# Designing a nanobody against a phage tail assembly protein

The target is a phage tail assembly protein, possibly a single domain of it, and the binder is a nanobody of 122 residues. All structures and binding outcomes here are computed, and none has been measured.

Target: MASKPRPTETIDLAYEVEIDGVSVDSLTMRRPTVRDQMIVDKMKGTDTEKAVKFFANLCEVSPSTIEALDTVDFTRLSEVLQDFQSPPSTT

Starting design: QVQLQESGGGLVQAGGSLRLSCAASGRRSGSYGMGWFRQAPGKEREFVAAVNFVLGKTYNADSVKGRFTISRDNAKNTVSLQMNSLKPEDTAVYYCAAASLVDLEEEAFVYWGQGTQVTVSS

Co-folded model of the target and the binder:
Amino acid sequence: MASKPRPTETIDLAYEVEIDGVSVDSLTMRRPTVRDQMIVDKMKGTDTEKAVKFFANLCEVSPSTIEALDTVDFTRLSEVLQDFQSPPSTT
Amino acid sequence: QVQLQESGGGLVQAGGSLRLSCAASGRRSGSYGMGWFRQAPGKEREFVAAVNFVLGKTYNADSVKGRFTISRDNAKNTVSLQMNSLKPEDTAVYYCAAASLVDLEEEAFVYWGQGTQVTVSS
Repeated sequence: MASKPRPTETIDLAYEVEIDGVSVDSLTMRRPTVRDQMIVDKMKGTDTEKAVKFFANLCEVSPSTIEALDTVDFTRLSEVLQDFQSPPSTT
Repeated sequence: QVQLQESGGGLVQAGGSLRLSCAASGRRSGSYGMGWFRQAPGKEREFVAAVNFVLGKTYNADSVKGRFTISRDNAKNTVSLQMNSLKPEDTAVYYCAAASLVDLEEEAFVYWGQGTQVTVSS
């Protein structure tokens, strides 16, 4: 049986970042799994440090990439994540 | 920029229950978390409960642990506070707040509602 594709969401960055000489102007976030949540639940550190790791894993980039984001772009990642975690609309 | 609207306050007898709701709206609705604070007359505002939207964690002040439950509602950027086993000392204005930082320290809550009165009578 063919599985349903898991949707991803692409975030166009308001402020590009440069990682290892390469410009990054967008990130693509996959839907979180229970494993993703378990990895960050077990971390020590501040909630910000955990969030950086969480987004890095979901976007499949280095934590340094997430750390380099403008805060407006970090907020957009949070909004995309919240959309993934919302139950299906009843309307 | 973010607007917070509380509902569900009122008068209730000791031992009773109330459910508060708060919805965030506006240009950039959906901070990193939302929570509830309360302020009784003549007292400092105090933390009650919060939910972290990024990490999915909830936090409760010790004074309400086991009695109050914060939850994220089906609607995006909406939280509810179920208040059970209410006591007269729970009487306060309850404020919904939204955080601009992932670390939900009190200083992270920068968007505030107008408050809703909860009164618990003996």

Residues are numbered sequentially along each chain, without an antibody numbering scheme. The starting design sits against a mostly helical surface. In CDR1, Y32 lies against target F74, T75 and S78. In CDR2, F53 rests on target Q82, V54 meets target A51, F55 and L81, and L55 lies along target D47 and K50. From CDR3, V102 and D103 reach target D47 and T48. Each design below is compared with the parent, meaning the best design so far.

Design 1. In the F53T variant, predicted recognition of the target is far poorer than in the parent. The binder's F53 rests on target Q82, and with threonine no reliable pose emerges. A small, polar side chain may be unable to cover that surface.

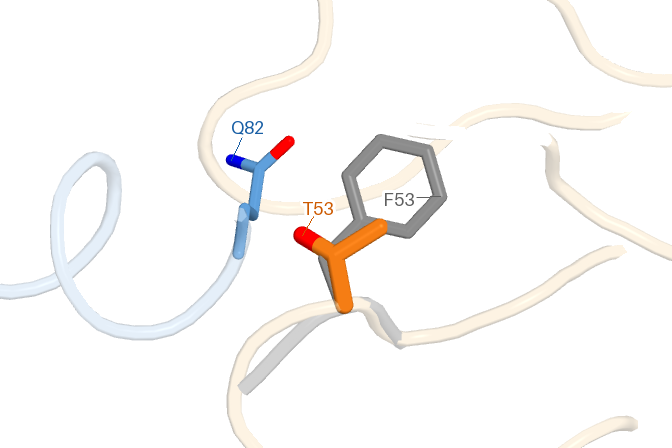
F53T near target Q82, with the old side chain in gray, the new one in orange and the target in blue. These views use one predicted model apiece and draw its polar contacts as dashes; some don't hold up in repeat predictions, and the text doesn't count them.

Design 2. The L55M variant is predicted to bind less strongly than the parent. Methionine keeps leucine's backbone hydrogen bond to target Q37 and adds contact with target V40 and A51, but binder V54 loses target L81. The longer side chain may nudge its neighbor out of place.

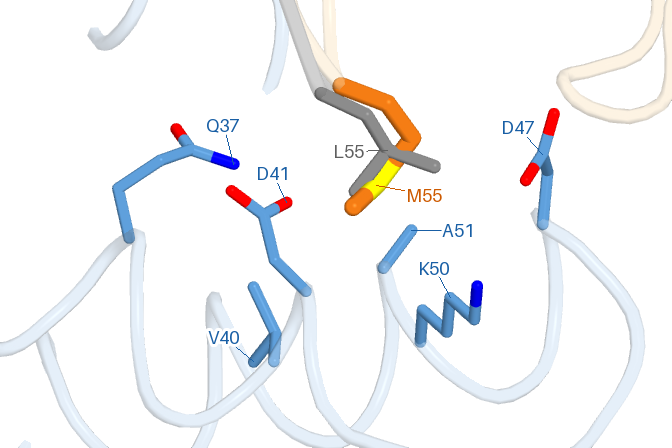
L55M among target Q37, V40, D47, K50 and A51.

Design 3. The computed effect of V54I on binding is favorable. Isoleucine keeps valine's contacts with target A51, F55 and L81 and also reaches S78, although binder V102 loses target A51. The extra methylene probably fills this largely hydrophobic pocket better. This design becomes the parent.

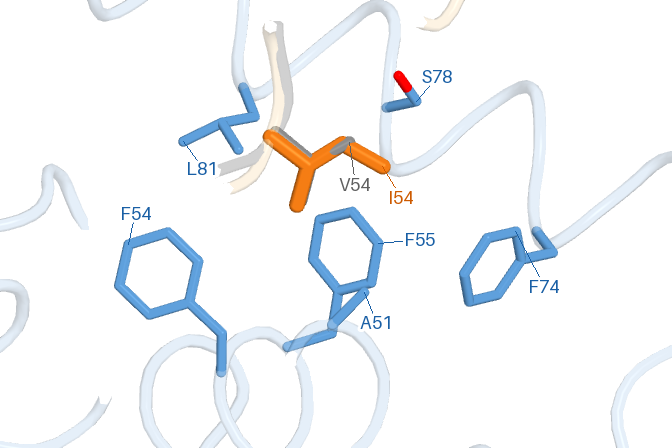
V54I among target A51, F55, F74, S78 and L81.

Design 4. Our model estimates that R28T leaves binding about the same. The binder's R28 forms a salt bridge with target D83, whereas threonine makes no lasting contact. The bridge seems to contribute little, as is common for charge pairs exposed to water. The parent stays.

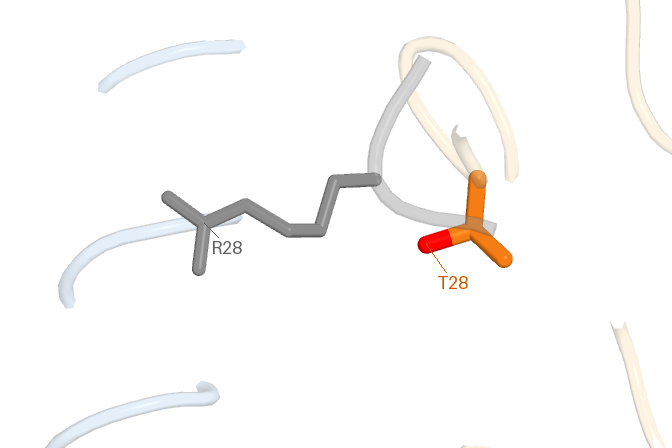
R28T, with the old binder laid onto the new pose and no target residue close enough to draw.

Design 5. With I54W, modelled recognition of the target is much poorer than in the parent. Isoleucine fits among target A51, F55, S78 and L81, while the tryptophan variant has no dependable pose. The indole ring is probably too large for the pocket.

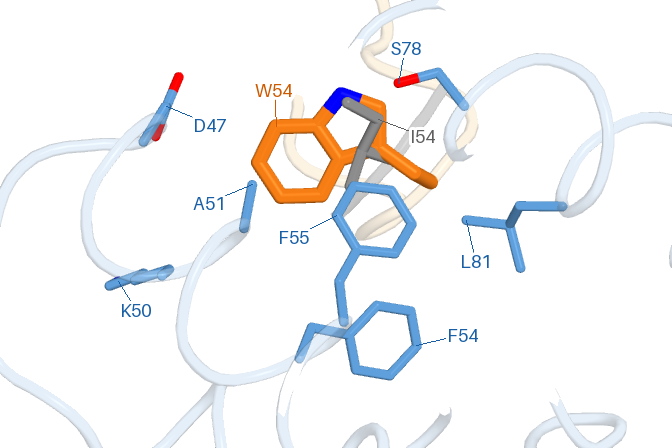
I54W near target A51, F54, F55, S78 and L81.

Design 6. The variant carrying S31I and S100T is predicted to bind more strongly than the parent. Binder position 31 trades a backbone hydrogen bond to target Q82 for a glancing touch, and position 100 has no stable target contact before or after. Elsewhere, binder R72 gains a hydrogen bond to target Q82, and binder Y32 lies less closely against target T75. These contacts do not explain the gain, and neither replacement can be credited alone. Both pass into the new parent.

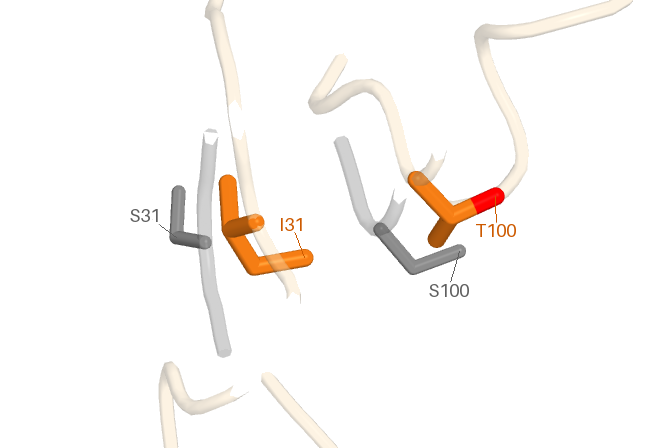
S31I and S100T, with no target residue close enough to draw.

Design 7. The predicted effect of I54L on binding is detrimental. In this parent, isoleucine touches target A51, F55, F74, S78 and L81. Leucine loses A51, F55 and F74, gaining contact with Q82 and a backbone hydrogen bond to Q85. The two side chains are isomers, so branching seems to matter as well as size.

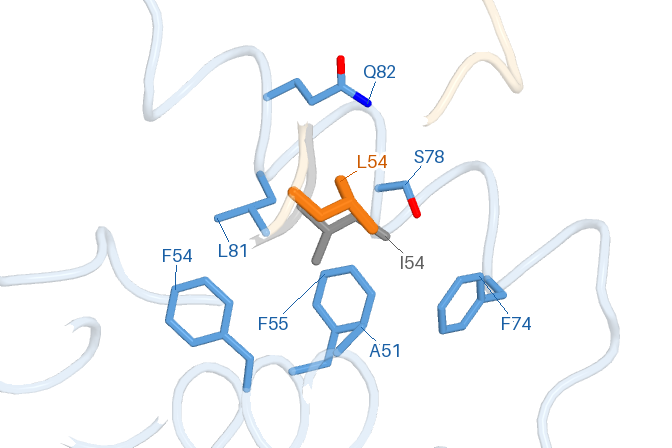
I54L among target A51, F55, F74, S78, L81 and Q82.

Design 8. Our model estimates that L55F sharply diminishes binding. Phenylalanine adds contact with target V40, A51 and F54, but the backbone hydrogen bond to target Q37 disappears, and binder I54 loses target A51, F74 and S78. As with methionine, a bulkier residue here seems to gain contacts at its neighbor's expense.

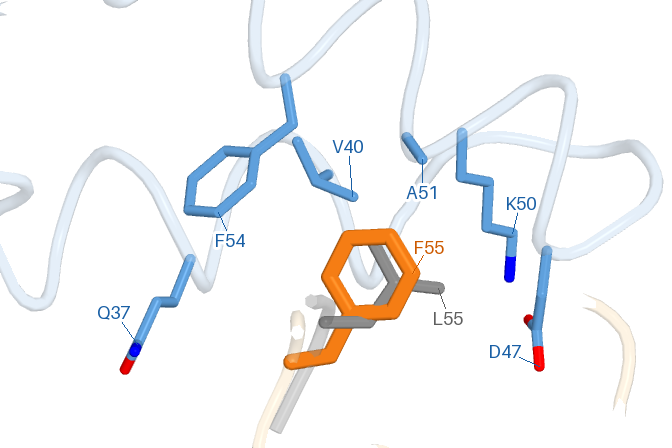
L55F among target Q37, V40, D47, K50, A51 and F54.

Design 9. In the S29G variant, predicted recognition of the target matches the parent's. Serine and glycine both only graze target T75 and E79, so the hydroxyl appears dispensable. The parent is kept.

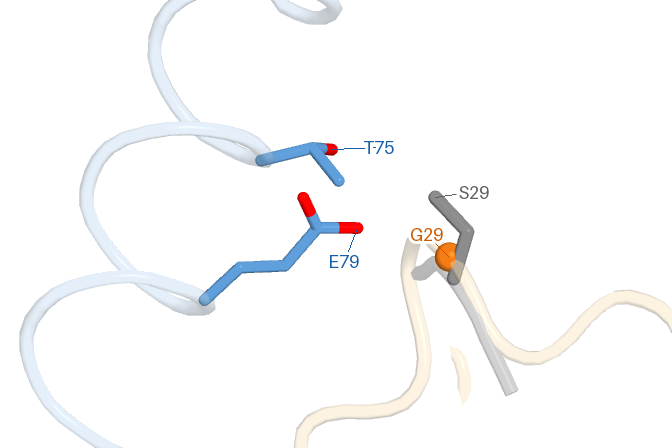
S29G beside target T75 and E79.

Design 10. The variant carrying I54W and D103Y is expected to bind far less strongly than the parent. In the parent, I54 fills the pocket and D103 hydrogen bonds to the backbone of target D47 and T48, as well as to the T48 side chain. The variant yields no trustworthy pose. I54W alone had the same result, so this says little about D103Y.

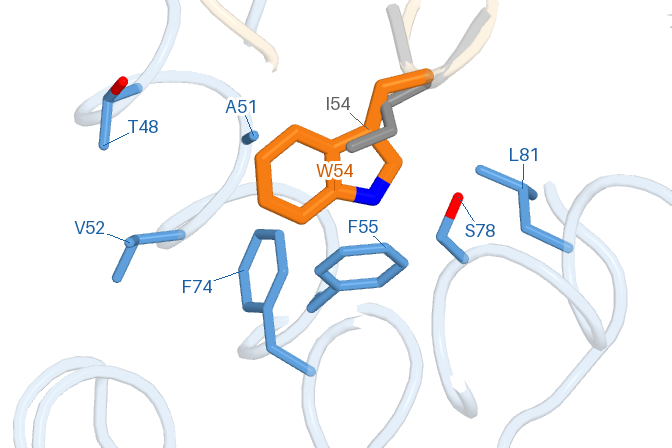
I54W, with the variant laid onto the earlier design's pose, near target A51, F55, F74, S78 and L81.

Design 11. The computed effect of S29Y with D103W is strongly detrimental. Tyrosine settles against target E79, but tryptophan gives up aspartate's hydrogen bonds and merely brushes target T48. Binder I54 also loses target S78, and binder V102 loses target D47. The lost hydrogen bonds are a plausible cause, though the replacements are not tested separately.

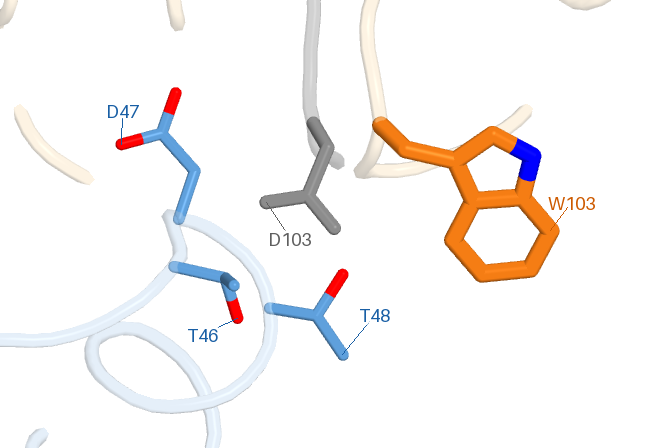
D103W beside target T46, D47 and T48.

Design 12. Our model estimates that L55D greatly diminishes binding. Leucine lies along target D47 and K50, and with aspartate no convincing pose is found. Removing a hydrophobic side chain and placing a negative charge near target D47 could both contribute.

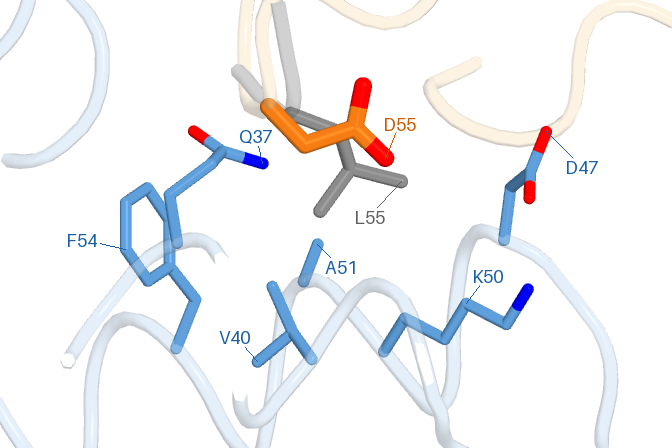
L55D, with the variant laid onto the earlier design's pose, near target Q37, D47 and K50.

Design 13. In the I54V variant, modelled recognition of the target is poorer than in the parent. Valine holds target A51 and F55 but lets go of F74, S78 and L81. A new hydrogen bond from binder N74 to the backbone of target Q85 apparently does not compensate for the emptier pocket.

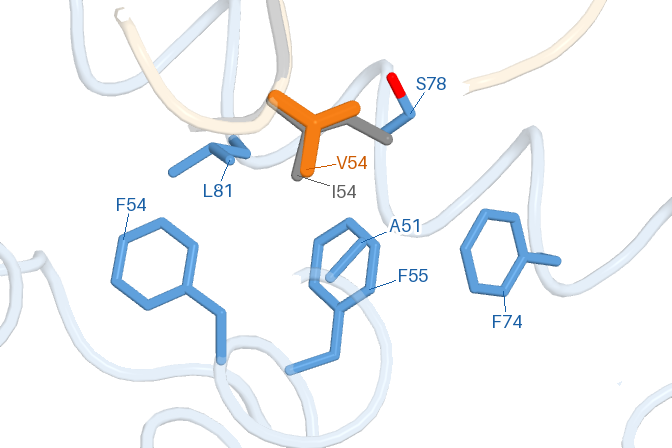
I54V among target A51, F55, F74, S78 and L81.

Design 14. The Y32F variant is predicted to bind more strongly than the parent. The ring stays against target F74 and S78, while the hydrogen bond to target T75 is lost. A hydroxyl must shed water to enter an interface, and this one may not repay that cost. Y32F is carried into the new parent.

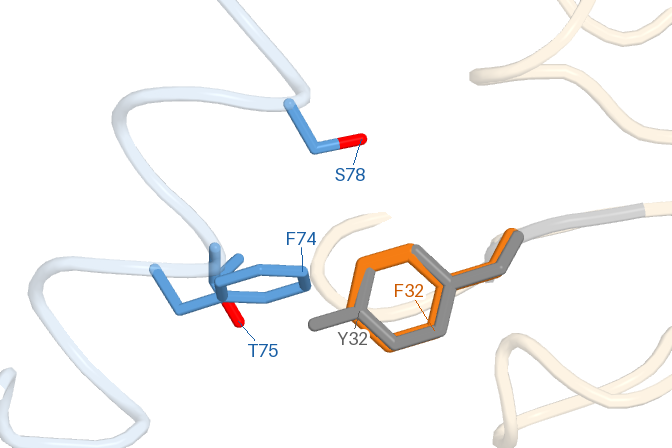
Y32F beside target F74, T75 and S78.

Design 15. The predicted effect of I54L on this parent is detrimental. Leucine keeps target F55, S78 and L81 and adds Q82, but again loses A51 and F74. As in design 7, its shape seems to steer it away from part of the pocket.

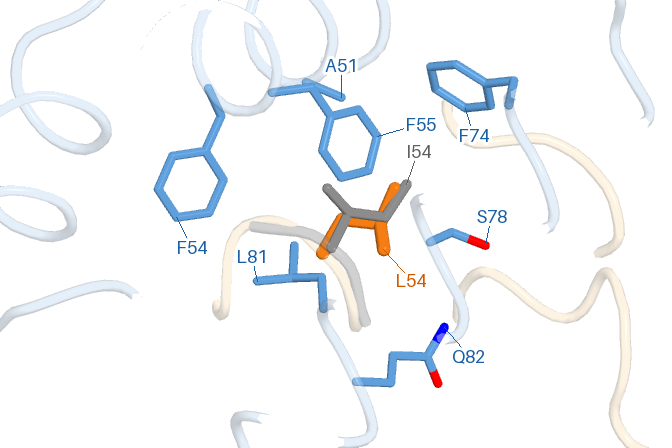
I54L with target A51, F55, F74, S78, L81 and Q82.

Design 16. Our model estimates that I54V diminishes binding in this parent. Valine again retains only target A51 and F55. Binder I31 gains a backbone hydrogen bond to target Q82 and binder D103 gains contact with target D47, but these seem not to replace isoleucine's reach.

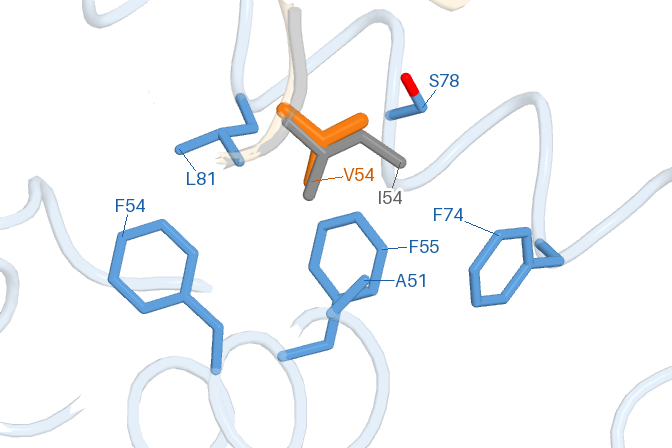
I54V with target A51, F55, F74, S78 and L81.

Design 17. In the F53L variant, predicted recognition of the target is about equal to the parent's. Leucine rests on target Q82 as phenylalanine does, and a hydrogen bond to Q82 shifts from binder R72 to the backbone of binder I31. Together with design 1, this suggests that the position needs hydrophobic bulk but not necessarily a ring. The parent is unchanged.

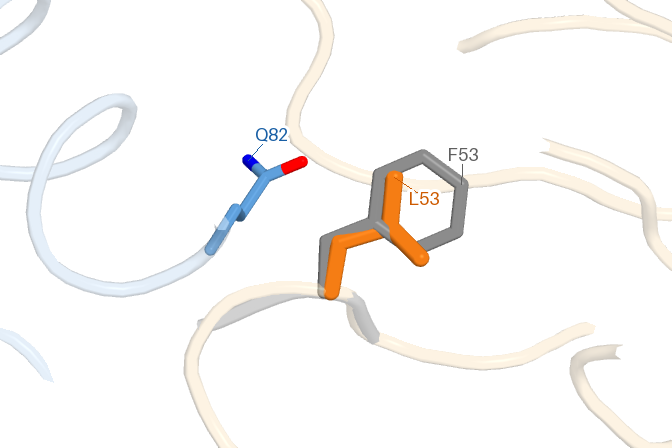
F53L beside target Q82.

Design 18. The variant carrying F32D and F53H is expected to bind much less strongly than the parent. Aspartate hydrogen bonds to target S78 but abandons the ring's contact with target F74, which binder I54 also loses. Histidine still rests on target Q82. Uncovering F74 is a plausible cause, but the two replacements cannot be separated.

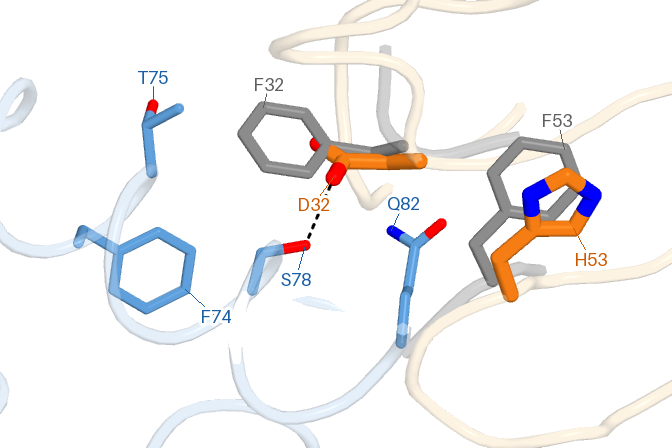
F32D and F53H near target F74, T75, S78 and Q82.

The best overall is design 14, which carries S31I, Y32F, V54I and S100T. It is predicted to bind far better than the starting design, and its interface is modelled with confidence.

Final design: QVQLQESGGGLVQAGGSLRLSCAASGRRSGIFGMGWFRQAPGKEREFVAAVNFILGKTYNADSVKGRFTISRDNAKNTVSLQMNSLKPEDTAVYYCAAATLVDLEEEAFVYWGQGTQVTVSS

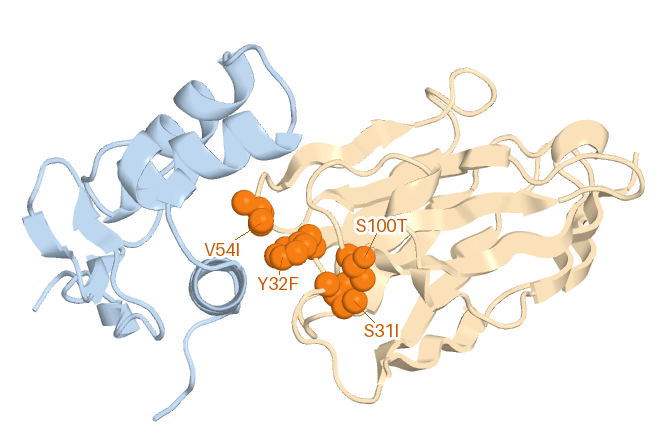
The final complex, with the target pale blue, the binder pale orange and side chains that differ from the start as orange spheres.

The predictions favor a closely fitted hydrophobic center. Binder position 54 does best with isoleucine, which spans target A51, F55, F74, S78 and L81. Valine and leucine cover less of that pocket, and tryptophan appears not to fit. Position 55 favors leucine along target D47 and K50, with its backbone bonded to target Q37. Position 32 favors phenylalanine over tyrosine against target F74 and S78, and position 53 accepts phenylalanine or leucine over target Q82.

Around this center, the predictions support keeping binder D103 and its hydrogen bonds to target D47 and T48, although it is never replaced alone. They favor I31 and T100 as a pair, while positions 28 and 29 tolerate the smaller residues tried. They argue against threonine at 53, against added bulk or negative charge at 55, and against any gain in peripheral contact that loosens I54 in its pocket.